# Mutating a minibinder against the ribonuclease P protein

The target is the ribonuclease P protein component from Actinomycetes.

Target sequence: MLPTRHRMTKSSEFRQTVKRGVRTTHADLVIHLRRGCPDSACEQVEGPKVGLIVGKSVGGAVVRHRVSRRLRHAAAELLPKLEPVDRMVIRALPSSSTALSASLRQQLRDGIDRSARRQEPAAERQR

Starting binder: QKFDESKEYESEFGLTFYLGQYVTVNGKRYEVDIEYDRNKRIYYAFAKDSEGEVVAEATSKSDTAQAVFDEIIAKLQ

Predicted starting complex, target first:
């Protein structure tokens, strides 16, 4: 399960991550990853934060809760691939309710890897 | 134009997102994304061009997503 300290709770972080993060699109997920502090120049970072937004058309409340749990579990397994300055929002598409957990995990891994390749190195961020 | 609310997403903290809505203004296509913070009763909107760059933003304390959507459309004229 994703530790509480790594759960995104601030509305401004959700907004800035969706607005300015690198977006990768997969079969059942869209992933927004912003490498860098959304509100400041990476001065006080408490570790990566992961937020979930689940489409209403995924299903009823029980279905959406199950999708959320499966995604939080996948995110917890992939925390080592994230930097302390990372903010990630996982958007669960309607098809995520029927996807295998292994597939969701692989899509999340691929999204993190693709986004990392597109982001500026930390040294360039300091210019 | 009428805002389509069908692509709705929710966070666990009272945020609603309307994502993936596209509009055409003056022959150009834009993606308009809207966030509603239910606790503050504030809409935030932004439009991205075909290259993904944010080219317009708006906020609104109205009771409707349509209001902030209309403001974005006006800014794209």
């Amino acid at each position: 399960m994703l530790p509480t300290r790594h759960r995104m709770t601030k509305s401004s972080e959700f907004r800035q991550t969706v607005k300015r993060g690198v977006r990768t699109t997969h079969a059942d997920l869209v992933i927004h990853l912003r490498r860098g502090c959304p509100d400041s120049a990476c001065e006080q970072v408490e570790g990566p934060k992961v937020g979930l937004i689940v489409g209403k058309s995924v299903g009823g409340a029980v279905v959406r809760h199950r999708v959320s749990r499966r995604l939080r579990h996948a995110a917890a397994e992939l925390l080592p691939k994230l930097e302390p300055v990372d903010r990630m929002v996982i958007r669960a598409l309607p098809s995520s309710s029927t996807a295998l957990s292994a597939s969701l995990r692989q899509q999340l891994r691929d999204g993190i890897d693709r986004s990392a390749r597109r982001q500026e190195p930390a040294a360039e961020r300091q210019r | 134009q009428k805002f389509d609310e069908s692509k709705e997403y929710e966070s666990e903290f009272g945020l609603t997102f309307y994502l993936g809505q596209y509009v055409t203004v003056n022959g150009k296509r834009y993606e308009v994304d809207i966030e509603y913070d239910r606790n503050k009763r504030i809409y935030y909107a932004f439009a991205k061009d075909s290259e993904g760059e944010v080219v317009a933003e708006a906020t609104s304390k109205s009771d409707t997503a349509q209001a902030v959507f209309d403001e974005i459309i006006a800014k794209l004229q």

All structures and mutation effects here are inferred from computed predictions rather than measured.

## Trial 1

Is predicted binding better after Y9W, F17I and E57W, or not?

Result: Not. It's far worse. In the starting design, our first template, binder Tyr9 lies against target Ile53, Val54, Gly55, Arg91 and Leu93. Binder Phe17 meets target Phe14 and Ile53, and binder Glu57 pairs with target Lys19. The variant cannot be placed reliably. Crowding at 9, a missing ring at 17 or lost charge at 57 could each contribute.

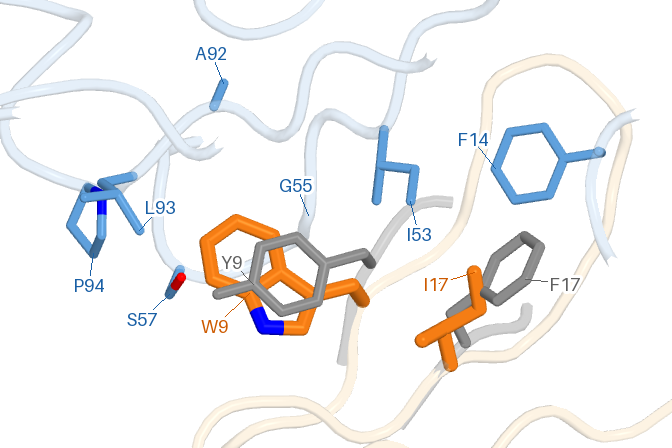
Y9W and F17I near target Phe14, Ile53 and Leu93, with old side chains gray, new ones orange and target residues blue. These views use one predicted model apiece and draw its polar contacts as dashes; a bond that most other predictions lack is treated as absent in the text.

## Trial 2

Do D4N and E57D make this a better binder in the prediction?

Result: Yes, they do, and both enter the template. The shorter binder Asp57 keeps the salt bridge to target Lys19 but no longer packs against it, suggesting that charge matters more than length here. Binder loop position 4 has no lasting target contact before or after. The contacts do not explain the gain.

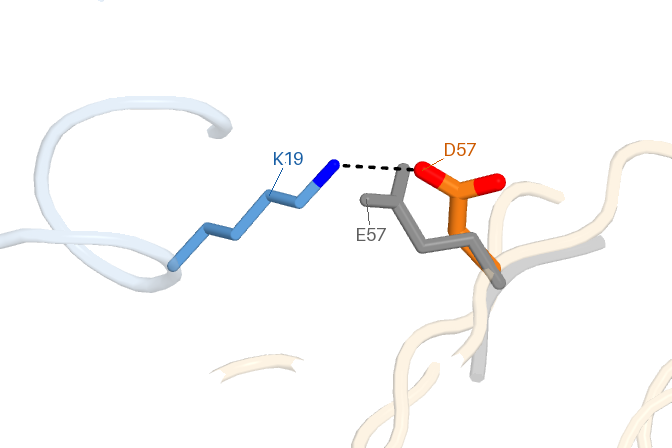
E57D beside target Lys19.

## Trial 3

Do K7G and L15Y confer improved recognition of the target?

Result: Yes, predicted recognition improves, and both are carried forward. On the binder's second strand, Leu15 rests against target Ser11 and Phe14. Tyrosine keeps those contacts, reaches target Lys10 and hydrogen-bonds to the backbone of target Thr9 and Ser11. Binder Phe17 also picks up target Arg15. A ring tipped with a hydroxyl plausibly suits this mix of nonpolar surface and exposed backbone, though K7G may help indirectly from outside the interface.

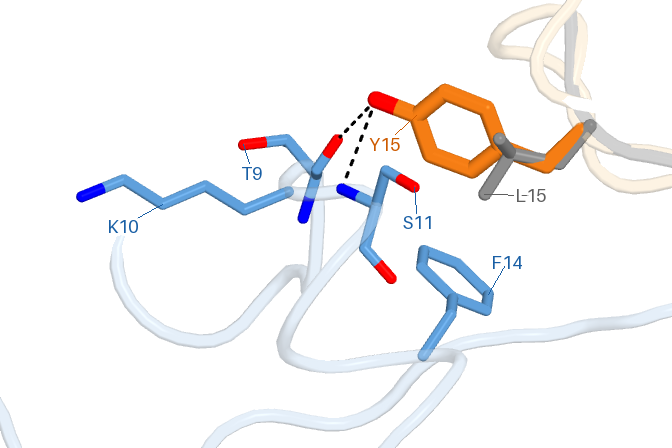
L15Y among target Thr9, Lys10, Ser11 and Phe14.

## Trial 4

Would Y15S with V54W be a step backward?

Result: Yes, predicted binding worsens sharply. Binder Ser15 only grazes target Ser11, losing tyrosine's packing and hydrogen bonds. Binder Tyr9 loses target Leu93, and binder Phe17 loses target Arg15 and Val18. In exchange, binder Trp54 adds a hydrogen bond to the backbone of target Lys19, and binder Phe46 reaches target Arg15. These gains apparently fall short, and serine's hydroxyl probably lacks the reach to replace tyrosine's.

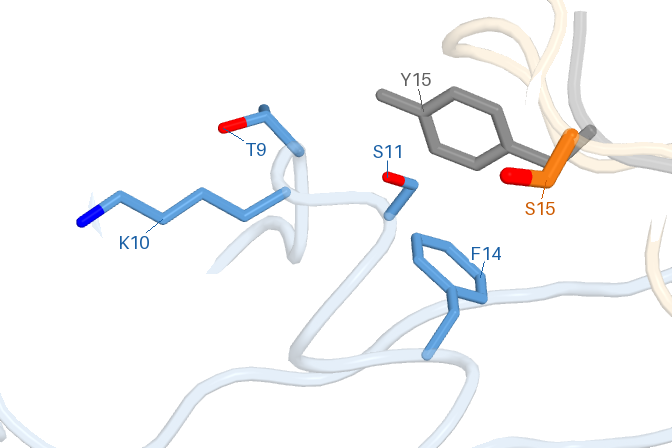
Y15S with target Thr9, Lys10, Ser11 and Phe14.

## Trial 5

What is the impact of Y9M, S11W and V54E on binding strength?

Result: Predicted strength decreases greatly, and the binder's placement becomes uncertain. Methionine removes the broad ring of binder Tyr9. Tryptophan adds bulk where the small binder Ser11 meets target Phe14. Binder Val54 touches target Lys19, so glutamate might seem welcome there, but any benefit is hidden in this combination.

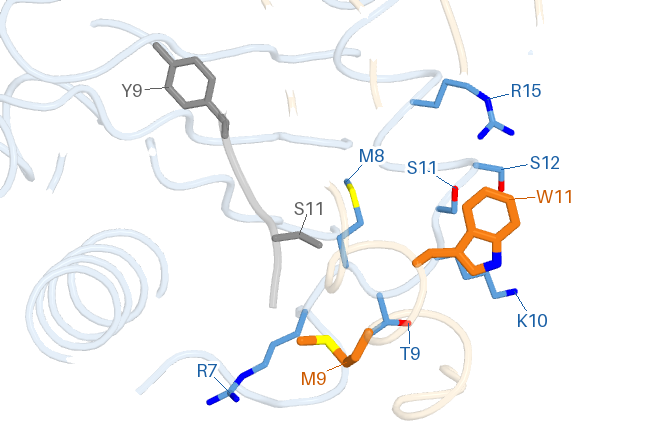
Y9M and S11W, laid onto the template's pose, near target Met8, Thr9, Lys10 and Ser11.

## Trial 6

Is the Y15I, Y44R variant a stronger binder than the template?

Result: No, it is predicted to be much weaker, with no dependable binding geometry. Isoleucine cannot supply the side-chain hydrogen bonds of binder Tyr15. Binder Tyr44 lies against target Arg15, so arginine there would bring like charges together. Either change could be responsible.

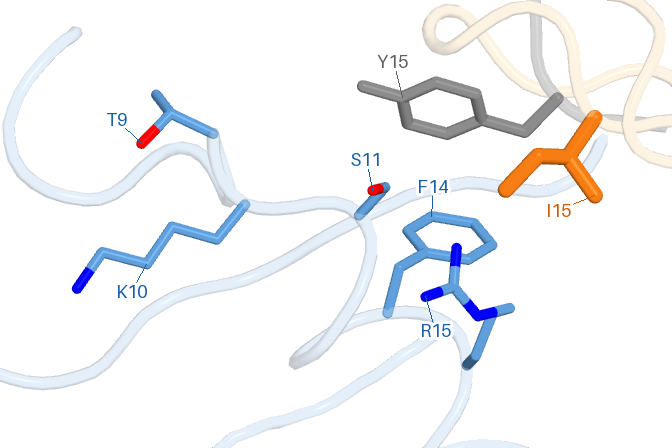
Y15I near target Thr9, Ser11, Phe14 and Arg15.

## Trial 7

Is modelled binding better after F17M and D37H, or not?

Result: Not. It's much worse. In the template, binder Phe17 nestles among target Phe14, Arg15, Val18 and Ile53, while binder Asp37 hydrogen-bonds to target Ser11. No convincing complex emerges for the variant. Flexible methionine may fill that patch less well than a rigid ring, and histidine may disturb the hydrogen bond.

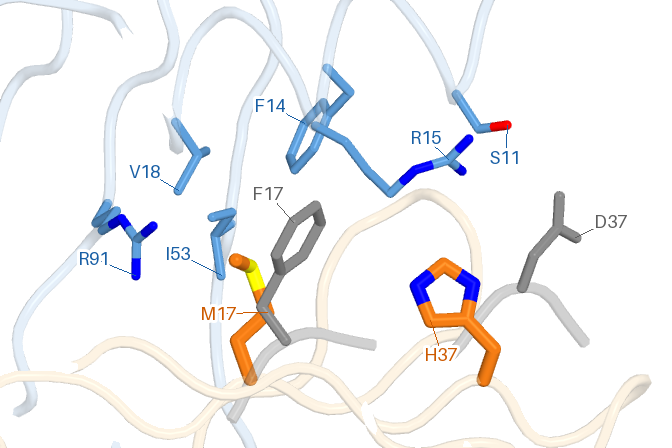
F17M and D37H with target Ser11, Phe14, Arg15, Val18 and Ile53.

## Trial 8

Do F17Y and E35Y make this a better binder?

Result: No, a far worse one by prediction, and its position on the target is unresolved. F17Y puts a hydroxyl into a largely nonpolar patch, where burying it could be costly. E35Y removes the binder carboxylate that pairs with target Arg15 and hydrogen-bonds to target Ser11. We cannot separate the two effects.

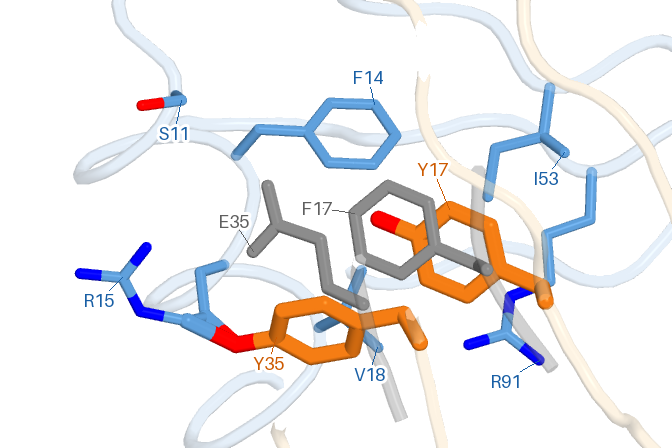
F17Y and E35Y near target Ser11, Phe14, Arg15 and Ile53.

## Trial 9

Do E5P, S50E and E51D confer improved recognition of the target?

Result: Yes, computed recognition improves, and all three join the template. They sit in binder loops, and neither the old nor the new residues touch the target consistently, so contacts offer no explanation. Proline might stiffen the approach to the first strand, or the altered loops might steady the fold, but that is conjecture.

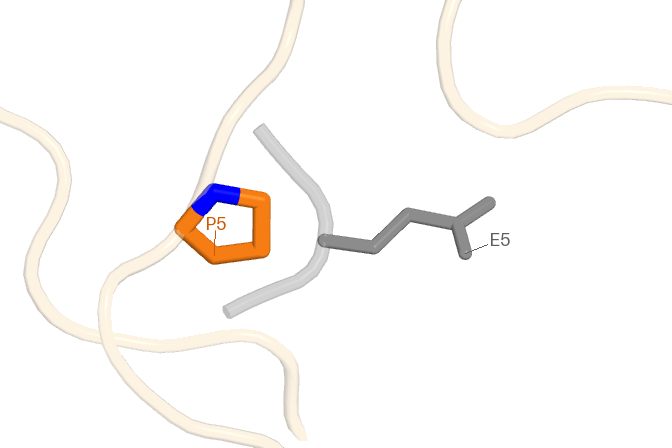
E5P, with the old binder laid onto the new pose and no target residue near enough to draw.

## Trial 10

Would E12L with K48I be a step backward?

Result: Yes, a large one for predicted binding, leaving no trustworthy arrangement of the pair. Binder Glu12 forms a salt bridge with target Arg72. Binder Lys48 lies along target Lys19 and hydrogen-bonds to the backbone of target Val18 and Lys19. Hydrocarbon side chains can make none of these polar links, which likely accounts for the decline.

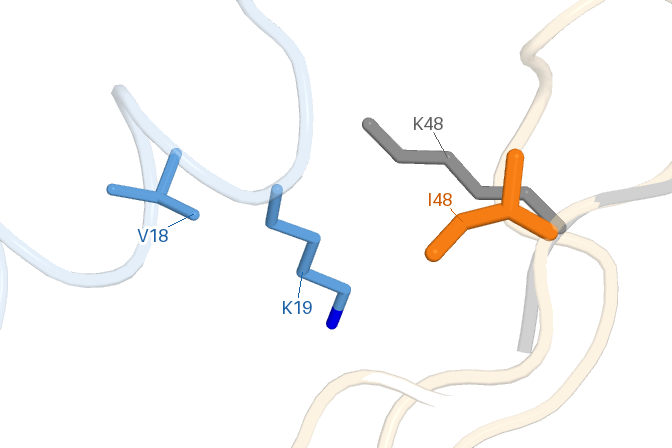
K48I, laid onto the template's pose, beside target Val18 and Lys19.

## Trial 11

How do E8I, E10D and F46L affect binding strength?

Result: Modelled strength falls steeply, and the variant's contacts cannot be assigned. Binder Glu8 and Glu10 make backbone hydrogen bonds to target Lys56 and Val54 respectively, and both form salt bridges with that lysine. Removing one charge and shortening the other side chain may loosen this strand pairing. Leucine also offers less surface than binder Phe46 to target Val18 and Lys19.

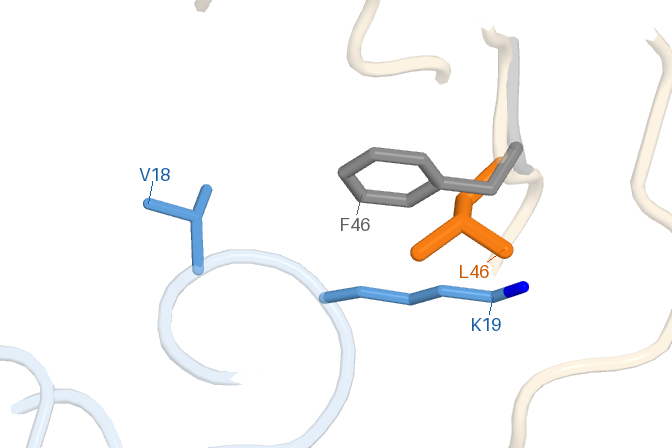
F46L, laid onto the template's pose, next to target Val18 and Lys19.

## Trial 12

Is the E10D, L19F variant a stronger binder than the template?

Result: No, it is expected to be far weaker, and it docks without confidence. Aspartate keeps the charge of binder Glu10 but may not reach target Lys56 as well. Binder Leu19 leans on target Arg91, where a bulkier phenylalanine may fit poorly.

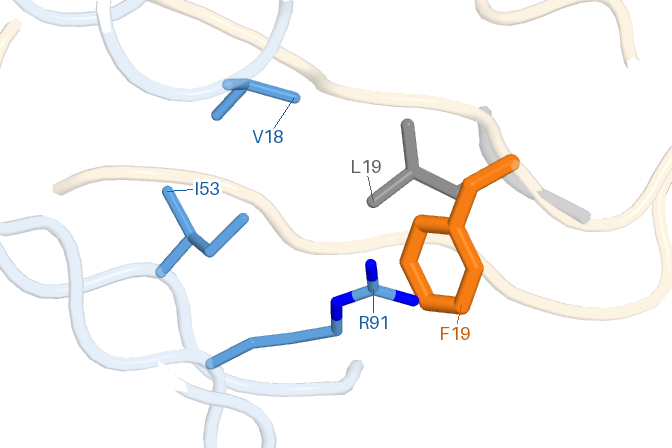
L19F, laid onto the template's pose, with target Val18, Ile53 and Arg91.

## Trial 13

Is predicted binding better after S11M and F17Y, or not?

Result: Not. It's far worse, with no clear binding mode. Binder Ser11 and Phe17 both touch target Phe14, so enlarging them could crowd that ring. Trials 5 and 8 point the same way, although none of these variants isolates either position.

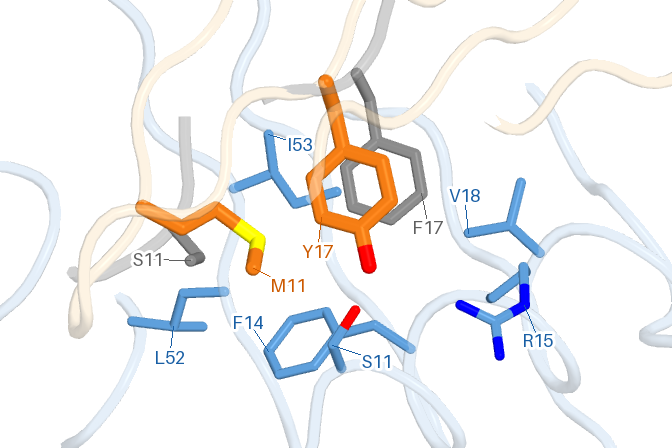
F17Y and S11M near target Phe14, Val18, Leu52 and Ile53.

## Trial 14

Do Y9I, E12D and V54T make this a better binder?

Result: No, the prediction is for a much worse one that cannot be positioned reliably. Isoleucine lacks the flat ring that binder Tyr9 spreads across the target's strands. Aspartate shortens the reach of binder position 12 toward target Arg72, and threonine adds polarity where binder Val54 meets target Lys19. Any of these might matter.

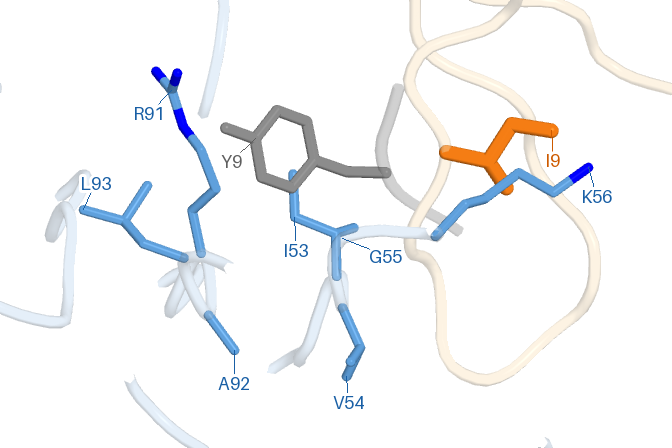
Y9I, laid onto the template's pose, among target Ile53, Gly55, Arg91 and Leu93.

## Trial 15

Do E10D and K48F confer improved recognition of the target?

Result: No, predicted recognition worsens greatly, and the complex is too uncertain to read. Phenylalanine lacks the amino group that binder Lys48 offers to the backbone of target Val18 and Lys19. As in trial 10, a hydrophobic replacement may be unsuitable, but the shorter acid facing target Lys56 is also a suspect.

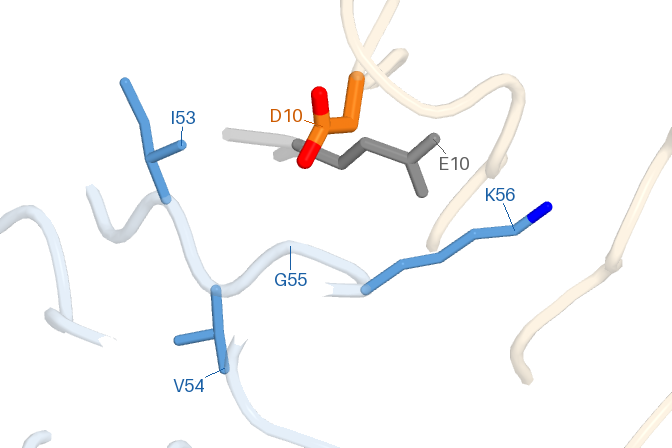
E10D beside target Ile53, Val54, Gly55 and Lys56.

## Trial 16

Would Y9I with E10D be a step backward?

Result: Yes, modelled binding worsens severely. The binder adopts a different pose, in which neither Ile9 nor Asp10 keeps hold of the target. The packing of binder Tyr9 is gone, as are the links from binder Glu10 to target Val54 and Lys56. This suggests that the original pair helps anchor the first strand.

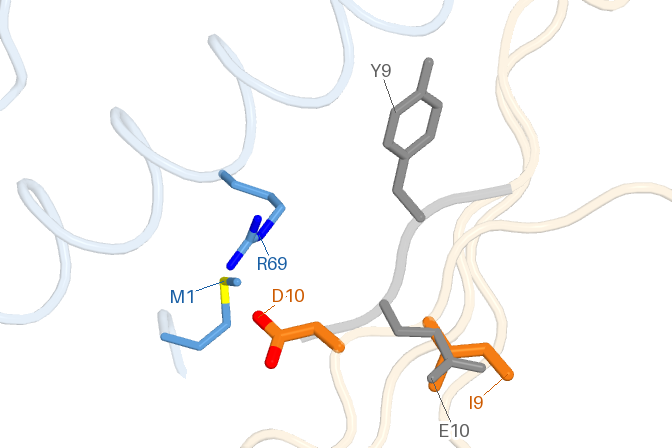
Y9I and E10D, with the old binder laid onto the new pose, near target Met1 and Arg69.

## What this target wants

The best design comes from trial 9 and carries D4N, E5P, K7G, L15Y, S50E, E51D and E57D. It is predicted to bind far better than the start, with a confidently modelled interface.

Final binder: QKFNPSGEYESEFGYTFYLGQYVTVNGKRYEVDIEYDRNKRIYYAFAKDEDGEVVADATSKSDTAQAVFDEIIAKLQ

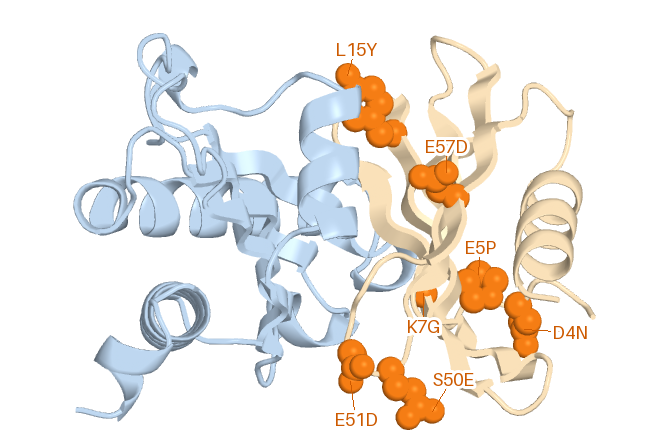
The final complex, with the target pale blue, the binder pale orange and side chains that differ from the start as orange spheres.

The predictions favor a first binder strand that pairs with the backbone of target Val54 and Lys56, with binder Glu8 and Glu10 engaging the lysine and Tyr9 packing between target Ile53 and Leu93. Around target Phe14, they favor the binder's small Ser11, aromatic Phe13 and Phe17, and Tyr15, which also reaches the target backbone. Binder Leu19, Tyr44 and Phe46 extend the packing to target Arg91, Arg15 and Val18 respectively.

The target's basic residues call for acids: binder Glu12, Glu31, Glu35 and Asp57 meet target Arg72, Arg23, Arg15 and Lys19, in that order. Binder Asp37 and Lys48 add hydrogen bonds.

Since every mutation comes with others, the cautions are inferences. In the binder, the predictions argue against replacing the rings at 9, 15 and 17, shortening Glu10, enlarging Ser11, or trading charged interface residues for hydrophobic ones.